# Nanobody swaps against an Mrr-like domain protein

The target was a bacterial restriction system protein Mrr-like N-terminal domain-containing protein.

Target sequence: MADKNDLKSWIVEALAAMGGHAHWVAVARHIWATHEADLRESGDLFYTWQYQLGWAAQVLRDEGRIDKPGRGNWTLRDPLAGGQEPAKGA

Starting nanobody, numbered sequentially: EVQLLESGGGEVQPGGSLRLSCAASGFTVSSAIMHWYRQAPGKQREWVSTILAEGSTFFAESVKGRFTISRDNAKNTLYLQMSSLRAEDTAVYYCARNRRDNPSRKVWGQGTLVTVKP

This is the structural model for those sequences.
């Protein structure tokens, strides 16, 4: 049975499917398209999941797994990326 | 400079297998979010698979169970293992990495053609 913690993994799944960056409404649409059955079987979460999505995104941001660059967009974070980025003009 | 070079494409019969390679330079492949995309003639580019730096993998529904994604850190290379290939898998396959300075943009390879003969 799904609970609000499953929303964290579903956000990551949705963002990956959309190239790592998407508006939260697109994330919500993907979650519904892919996890409708899980949500329908989840009791109260069926009625609250869109509200709880904001909580899950904030937890992911606090964990460093997403960023919120603005205008409702969420971005997968790679905290290890760019350690080897080439210097400009080097 | 960041560069990605795909290889391993070719012709294959339905039900066949291919492994695509994406050789990376200018960064460590295992420390990046890496993707595979594909574009069939006359169609929009379509997401295929993603591997996160921590190792979690994700797949488009159309390829789930048939494709796997992996990395070889010693060769700094990303792989897409394709099996049970179908005509609809015919496309140019691209690997990609998110740009650090603008995560809504990607660094792309030049692509490798996979043709599944009818």
């Amino acid at each position: 049975m799904a609970d609000k913690n499953d929303l964290k993994s579903w956000i990551v799944e949705a963002l990956a499917a959309m190239g790592g960056h998407a508006h939260w409404v697109a994330v919500a649409r993907h979650i519904w398209a892919t996890h409708e059955a899980d949500l329908r079987e989840s009791g109260d979460l069926f009625y609250t999941w869109q509200y709880q999505l904001g909580w899950a995104a904030q937890v992911l941001r606090d964990e460093g797994r997403i960023d919120k660059p603005g205008r409702g967009n969420w971005t997968l974070r790679d905290p290890l990326a760019g350690g080897q980025e080439p210097a400009k003009g080097a | 400079e960041v560069q990605l070079l795909e290889s391993g494409g070719g012709e294959v019969q339905p039900g066949g297998s291919l492994r695509l390679s994406c050789a990376a330079s200018g960064f460590t492949v295992s420390s990046a979010i890496m993707h595979w995309y594909r574009q069939a003639p006359g169609k929009q580019r379509e997401w295929v698979s993603t591997i996160l730096a921590e190792g979690s993998t994700f797949f488009a529904e159309s390829v789930k169970g048939r494709f796997t994604i992996s990395r070889d850190n010693a060769k700094n290379t990303l792989y897409l293992q394709m099996s049970s290939l179908r005509a609809e898998d015919t496309a140019v396959y691209y690997c990609a990495r998110n740009r650090r300075d603008n995560p809504s943009r990607k660094v792309w390879g030049q692509g490798t053609l996979v043709t599944v003969k009818p």

All structures and binding outcomes here were computed, and none was checked by experiment.

## Step 1: Phe27Tyr, Thr50Val, Arg97Leu

In the starting nanobody, the first baseline, Phe27 (CDR1) grazed target Gln84, Thr50 (CDR2) rested on target Ala16, and Arg97 (CDR3) formed a salt bridge with target Glu85. Probably, these swaps left the binder gripping less tightly, as modelled. No reliable pose emerged. Losing the salt bridge may have mattered, but no swap was tested alone.

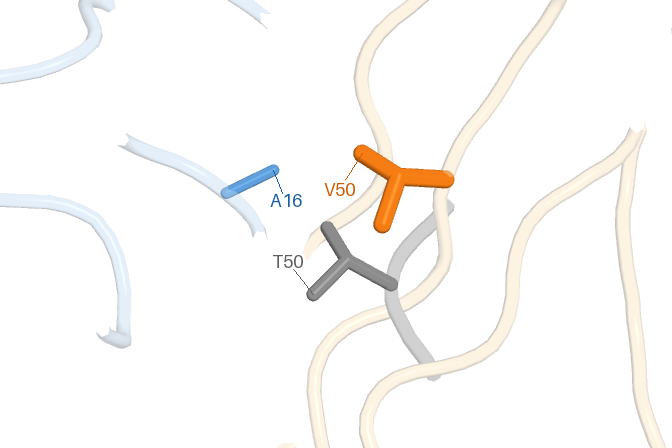
Thr50Val beside target Ala16, with the old side chain gray, the new one orange and the target blue. Throughout, dashed lines are the polar contacts of just the one model drawn; the text follows the consensus of the predictions, so the two can differ.

## Step 2: Ile33Arg

Ile33 in CDR1 lay against target Leu76. It would seem that arginine left predicted affinity far lower. The variant could not be placed confidently, perhaps because a long, charged side chain suited this hydrophobic contact poorly.

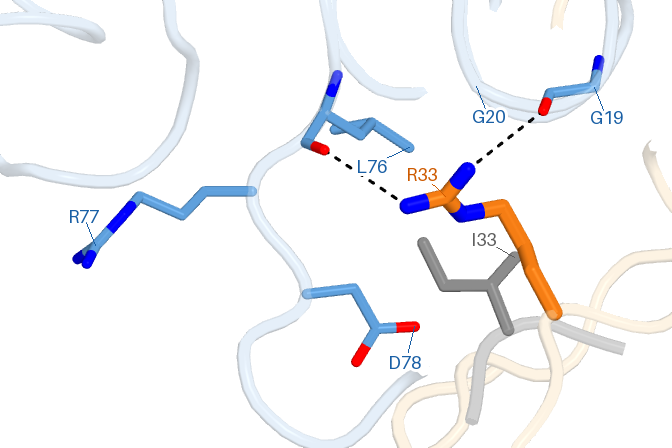
Ile33Arg near target Leu76, Arg77 and Asp78.

## Step 3: Ser31Asn

Ser31 in CDR1 only brushed target Asp78 and Ala81. The prediction was that asparagine strengthened binding, and it entered the baseline. Binder Asn31, Phe27 and Ala32 all gained contact with target Leu80, and binder Ala53 with target Pro79. The larger side chain may have helped seat CDR1 against this target loop.

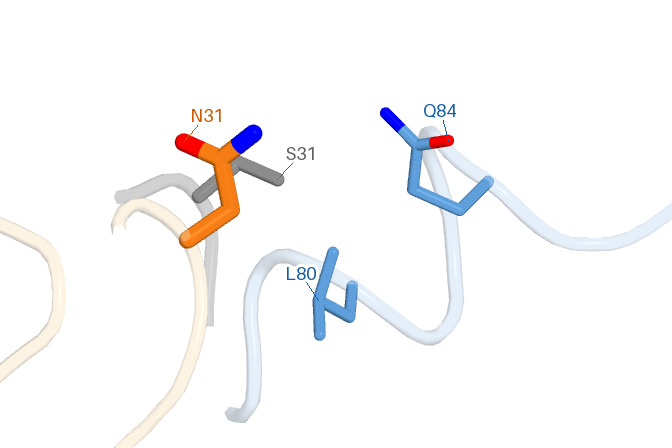
Ser31Asn with target Leu80 and Gln84.

## Step 4: Lys106Val

Lys106 in CDR3 touched target Gly19 and hydrogen-bonded to its backbone. The valine variant was predicted to bind far worse and was dropped. It had no dependable pose, plausibly because a short, nonpolar side chain could not supply that bond.

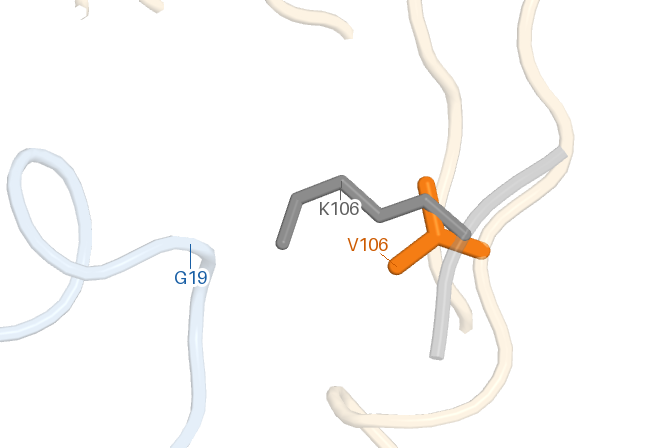
Lys106Val overlaid on the baseline pose, near target Gly19.

## Step 5: Asn31Leu, Leu52Lys, Phe58Leu

Binder Asn31 contacted target Leu80. In CDR2, Leu52 skimmed target Val12, Arg65 and Leu76, while Phe58 covered Val12, Glu13 and Ala16 on the target helix. Probably, the swaps left modelled binding far looser, and none was kept. The pose was uncertain. Reduced helix coverage or a lysine near target Arg65 could have contributed.

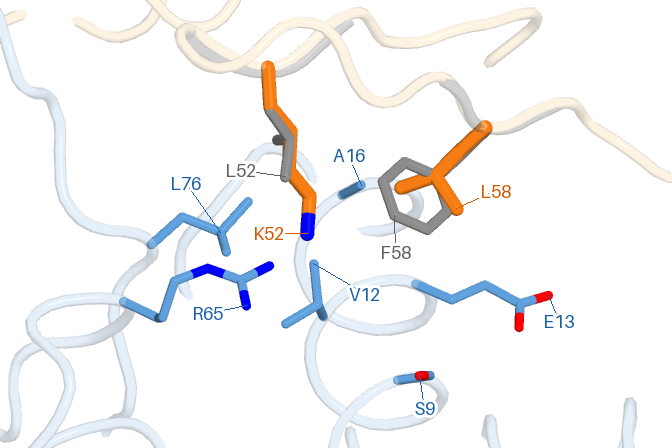
Phe58Leu and Leu52Lys overlaid on the baseline pose, near target Val12, Glu13, Ala16 and Arg65.

## Step 6: Ile33Leu, Glu54Gln, Asn98Asp

Binder Ile33 sat against target Leu76 and Asp78, Glu54 (CDR2) grazed target Arg65, and Asn98 (CDR3) hydrogen-bonded to the target's Gly19 backbone. These swaps appeared to leave predicted affinity far lower, so the baseline stood. No trustworthy pose resulted. Leucine's different branching or aspartate's lack of a side-chain hydrogen-bond donor may have been responsible.

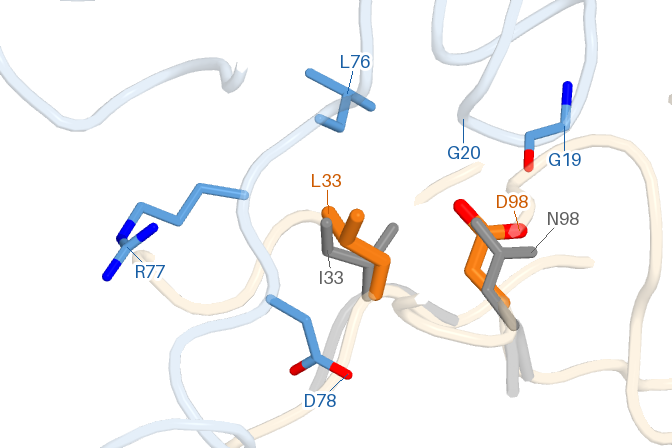
Ile33Leu and Asn98Asp overlaid on the baseline pose, near target Gly19, Leu76 and Asp78.

## Step 7: Ala53Pro, Ser56Ile, Arg100Glu

In CDR2, Ala53 met target Pro79 and Ser56 had no steady partner. Arg100 in CDR3 lay on target Leu80 and formed a salt bridge with target Glu85. The computed expectation was that these swaps greatly weakened binding, and they were discarded. Placement was unreliable, with charge reversal and proline's backbone constraint both possible causes.

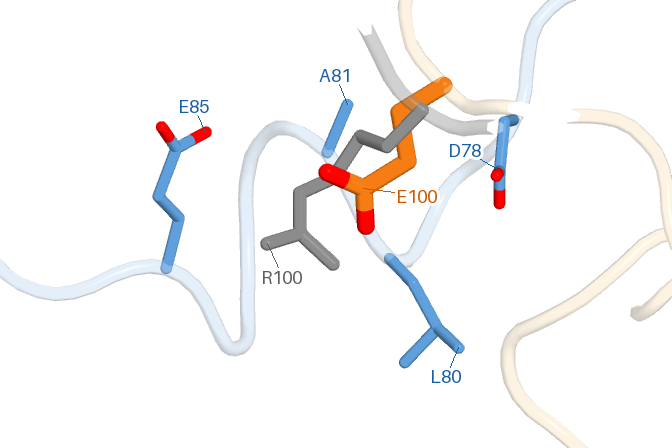
Arg100Glu overlaid on the baseline pose, near target Leu80 and Glu85.

## Step 8: Arg100Glu

This step changed only binder Arg100, the partner of target Leu80 and Glu85. The variant bound worse in the prediction and was set aside. Glu100 made no steady contact, the pose shifted, and binder Phe27 and Ala32 lost target Leu80. Repulsion from target Glu85 was a likely reason. The larger drop in step 7 suggested that its CDR2 swaps had added a cost.

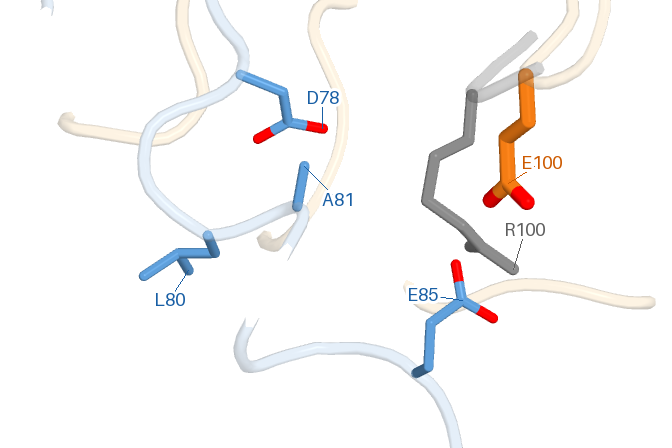
Arg100Glu with target Asp78, Leu80 and Glu85.

## Step 9: Thr28Val, Asn31Met, Asn98Arg

Thr28 in CDR1 had no lasting target contact, binder Asn31 touched target Leu80, and binder Asn98 bonded to the target's Gly19 backbone. Probably, the swaps left modelled binding tighter, and all three joined the baseline. Val28 still lacked a partner, Met31 kept the Leu80 contact, and Arg98 gave up the hydrogen bond to brush target Thr75 and Asp78. These contacts did not explain the gain.

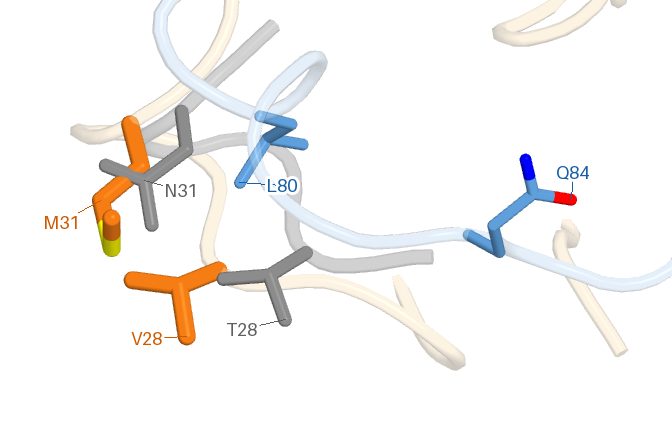
Asn31Met and Thr28Val with target Leu80 and Gln84.

## Step 10: His35Met, Phe58Leu, Arg99Gln

His35 in CDR1 rested on target Gly19, binder Phe58 covered the target helix, and Arg99 in CDR3 had no steady partner. It would seem that the swaps left computed affinity far lower, and the baseline held. Met35 kept its contact and Gln99 remained free, but Leu58 lost target Val12. That loss may have outweighed new hydrogen bonds from binder Arg98 to the backbone of target Gly20 and Leu76, although Phe58Leu was not isolated.

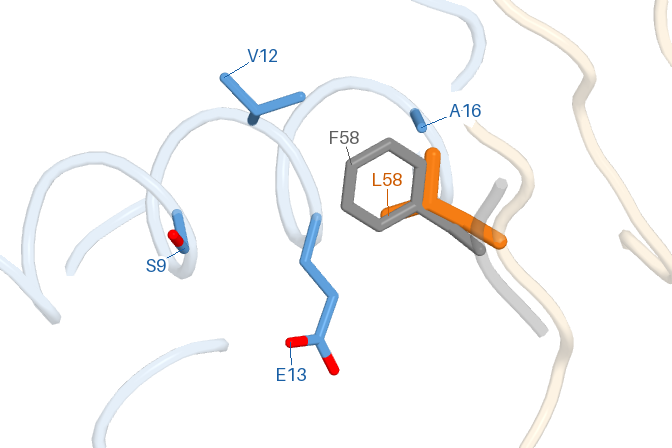
Phe58Leu with target Val12, Glu13 and Ala16.

## Step 11: Phe58His, Arg99Glu, Arg100Gln

Binder Phe58 lay on the target helix, Arg99 was unengaged, and Arg100 paired with target Glu85. The prediction was that these swaps weakened binding, so none carried forward. His58 retained the helix contacts, Glu99 found no partner, and Gln100 lost the salt bridge while forming a backbone-to-backbone hydrogen bond with target Gly82. A less positive CDR3 plausibly suited the target's nearby acidic residues less well.

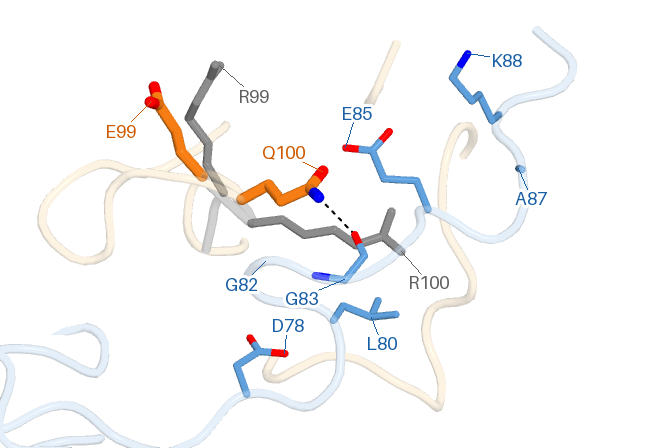
Arg100Gln and Arg99Glu with target Asp78, Gly82 and Glu85.

## Step 12: Gly26Gln

Gly26 in CDR1 had no stable contact with the target. The glutamine variant was predicted to bind better and became the baseline. Gln26 reached target Pro86. Binder Arg97 gained packing against target Leu80 and a salt bridge with Glu85, and binder Arg100 bonded backbone to backbone with target Gly82, though binder Met31 loosened from target Leu80. Adding a side chain may have helped hold the target loop against CDR3.

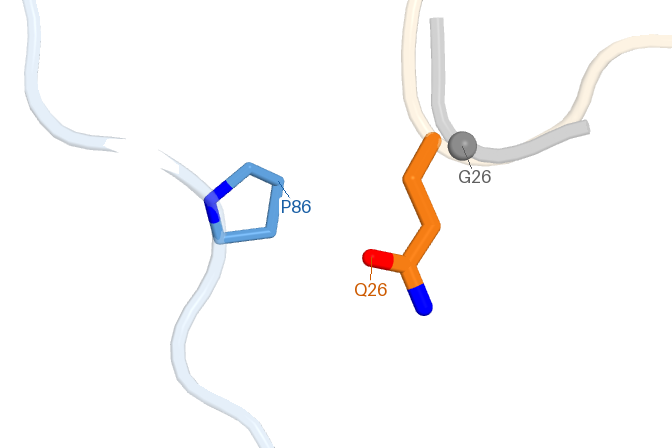
Gly26Gln with target Pro86.

## Step 13: Met31Ser

Binder Met31 now only skimmed target Asp78, Pro79 and Leu80. Probably, serine left modelled binding less tight, so methionine stayed. Ser31 made the same light contacts, but binder Arg100 lost its bond to target Gly82. As in step 3, a side chain larger than serine seemed to support neighbouring contacts.

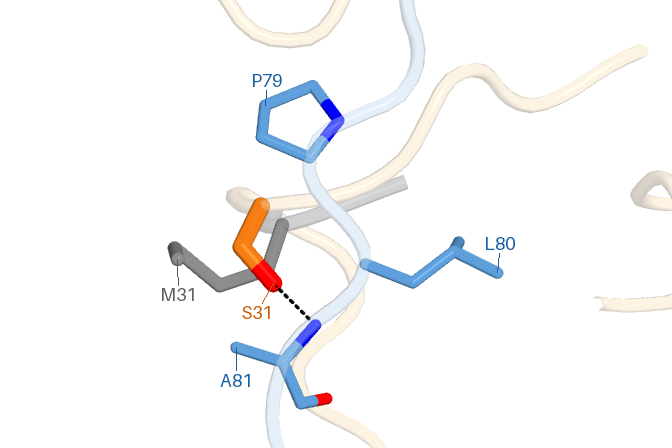
Met31Ser with target Pro79, Leu80 and Ala81.

## Step 14: Val28Thr

Binder Val28 had no steady target partner. It would seem that threonine left predicted affinity about where it was, and the baseline kept valine. Thr28 was equally unengaged, suggesting that the gain in step 9 owed more to position 31, 98 or both.

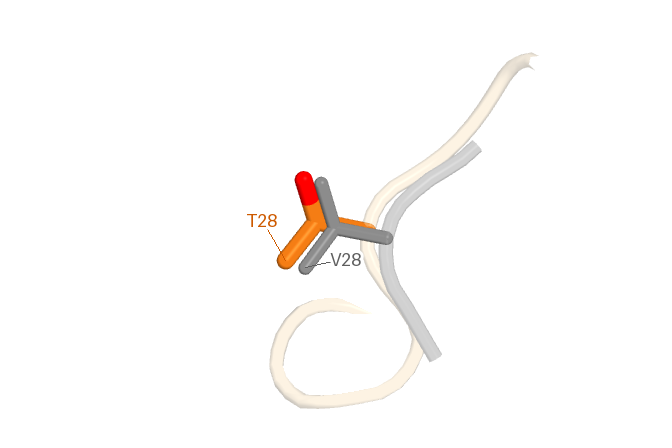
Val28Thr, with no target residue close enough to draw.

## Step 15: Phe58Arg, Arg97Gly, Arg98Ile

Binder Phe58 covered the target helix, Arg97 engaged target Leu80 and Glu85, and Arg98 lay against target Asp78 and Ala81. The computed expectation was that the swaps sharply weakened binding, and they were dropped. No convincing pose emerged, possibly because an aromatic contact and a salt bridge were removed together.

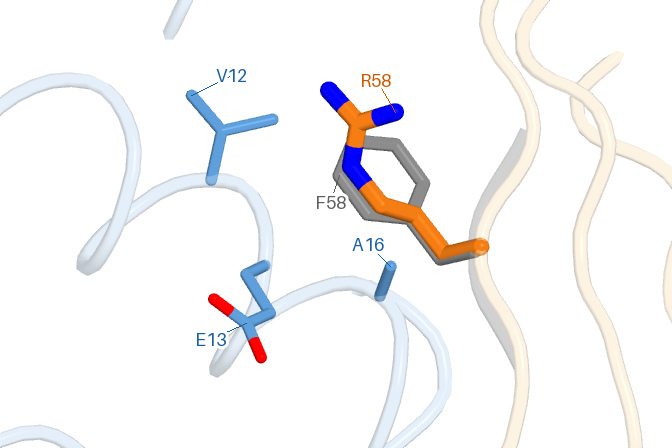
Phe58Arg overlaid on the baseline pose, near target Val12, Glu13 and Ala16.

## Step 16: Thr50Gln, Phe58Ser, Arg99Gly

Binder Thr50 touched target Ala16 and hydrogen-bonded to its backbone, Phe58 spanned target Val12, Glu13 and Ala16, and Arg99 now leaned on target Glu85. The variant was predicted to bind far worse and was not kept. Its pose was unresolved. Serine may have been too small to cover the helix, glutamine too long for its site, or glycine too flexible.

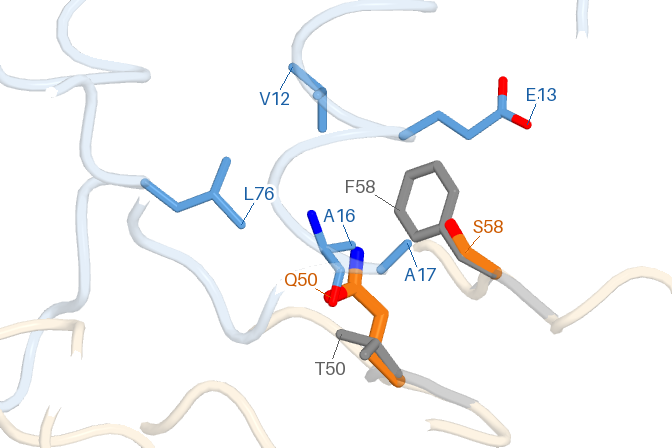
Phe58Ser and Thr50Gln overlaid on the baseline pose, near target Val12, Glu13 and Ala16.

## Gly26Gln, Thr28Val, Ser31Met and Asn98Arg together

The best design was the baseline from step 12. It had a confidently modelled interface and was predicted to bind far better than the start.

Final sequence: EVQLLESGGGEVQPGGSLRLSCAASQFVVSMAIMHWYRQAPGKQREWVSTILAEGSTFFAESVKGRFTISRDNAKNTLYLQMSSLRAEDTAVYYCARRRRDNPSRKVWGQGTLVTVKP

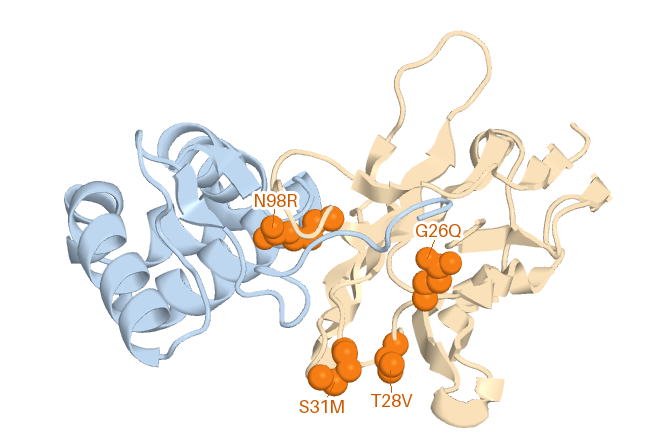
The final complex, with the target pale blue, the binder pale orange and side chains that differ from the start as orange spheres.

At the target helix, the predictions favored an aromatic binder Phe58 across Val12, Glu13 and Ala16, with framework Trp47 and a compact Thr50 hydrogen-bonding to the target's Ala16 backbone. They also favored hydrophobic Ile33 against target Leu76 and a long donor, Lys106, reaching the target's Gly19 backbone.

Along the target loop, they favored binder Gln26 against target Pro86, a side chain larger than serine at binder position 31, and nonpolar Phe27 and Ala32 around target Leu80. The preferred CDR3 was arginine-rich, with Arg97 and Arg100 pairing with target Glu85.

The clearest swaps to avoid were Ile33Arg, Lys106Val, Arg100Glu and Met31Ser, each of which lowered predicted affinity on its own. Every variant replacing Phe58 also fared worse, though always alongside other swaps.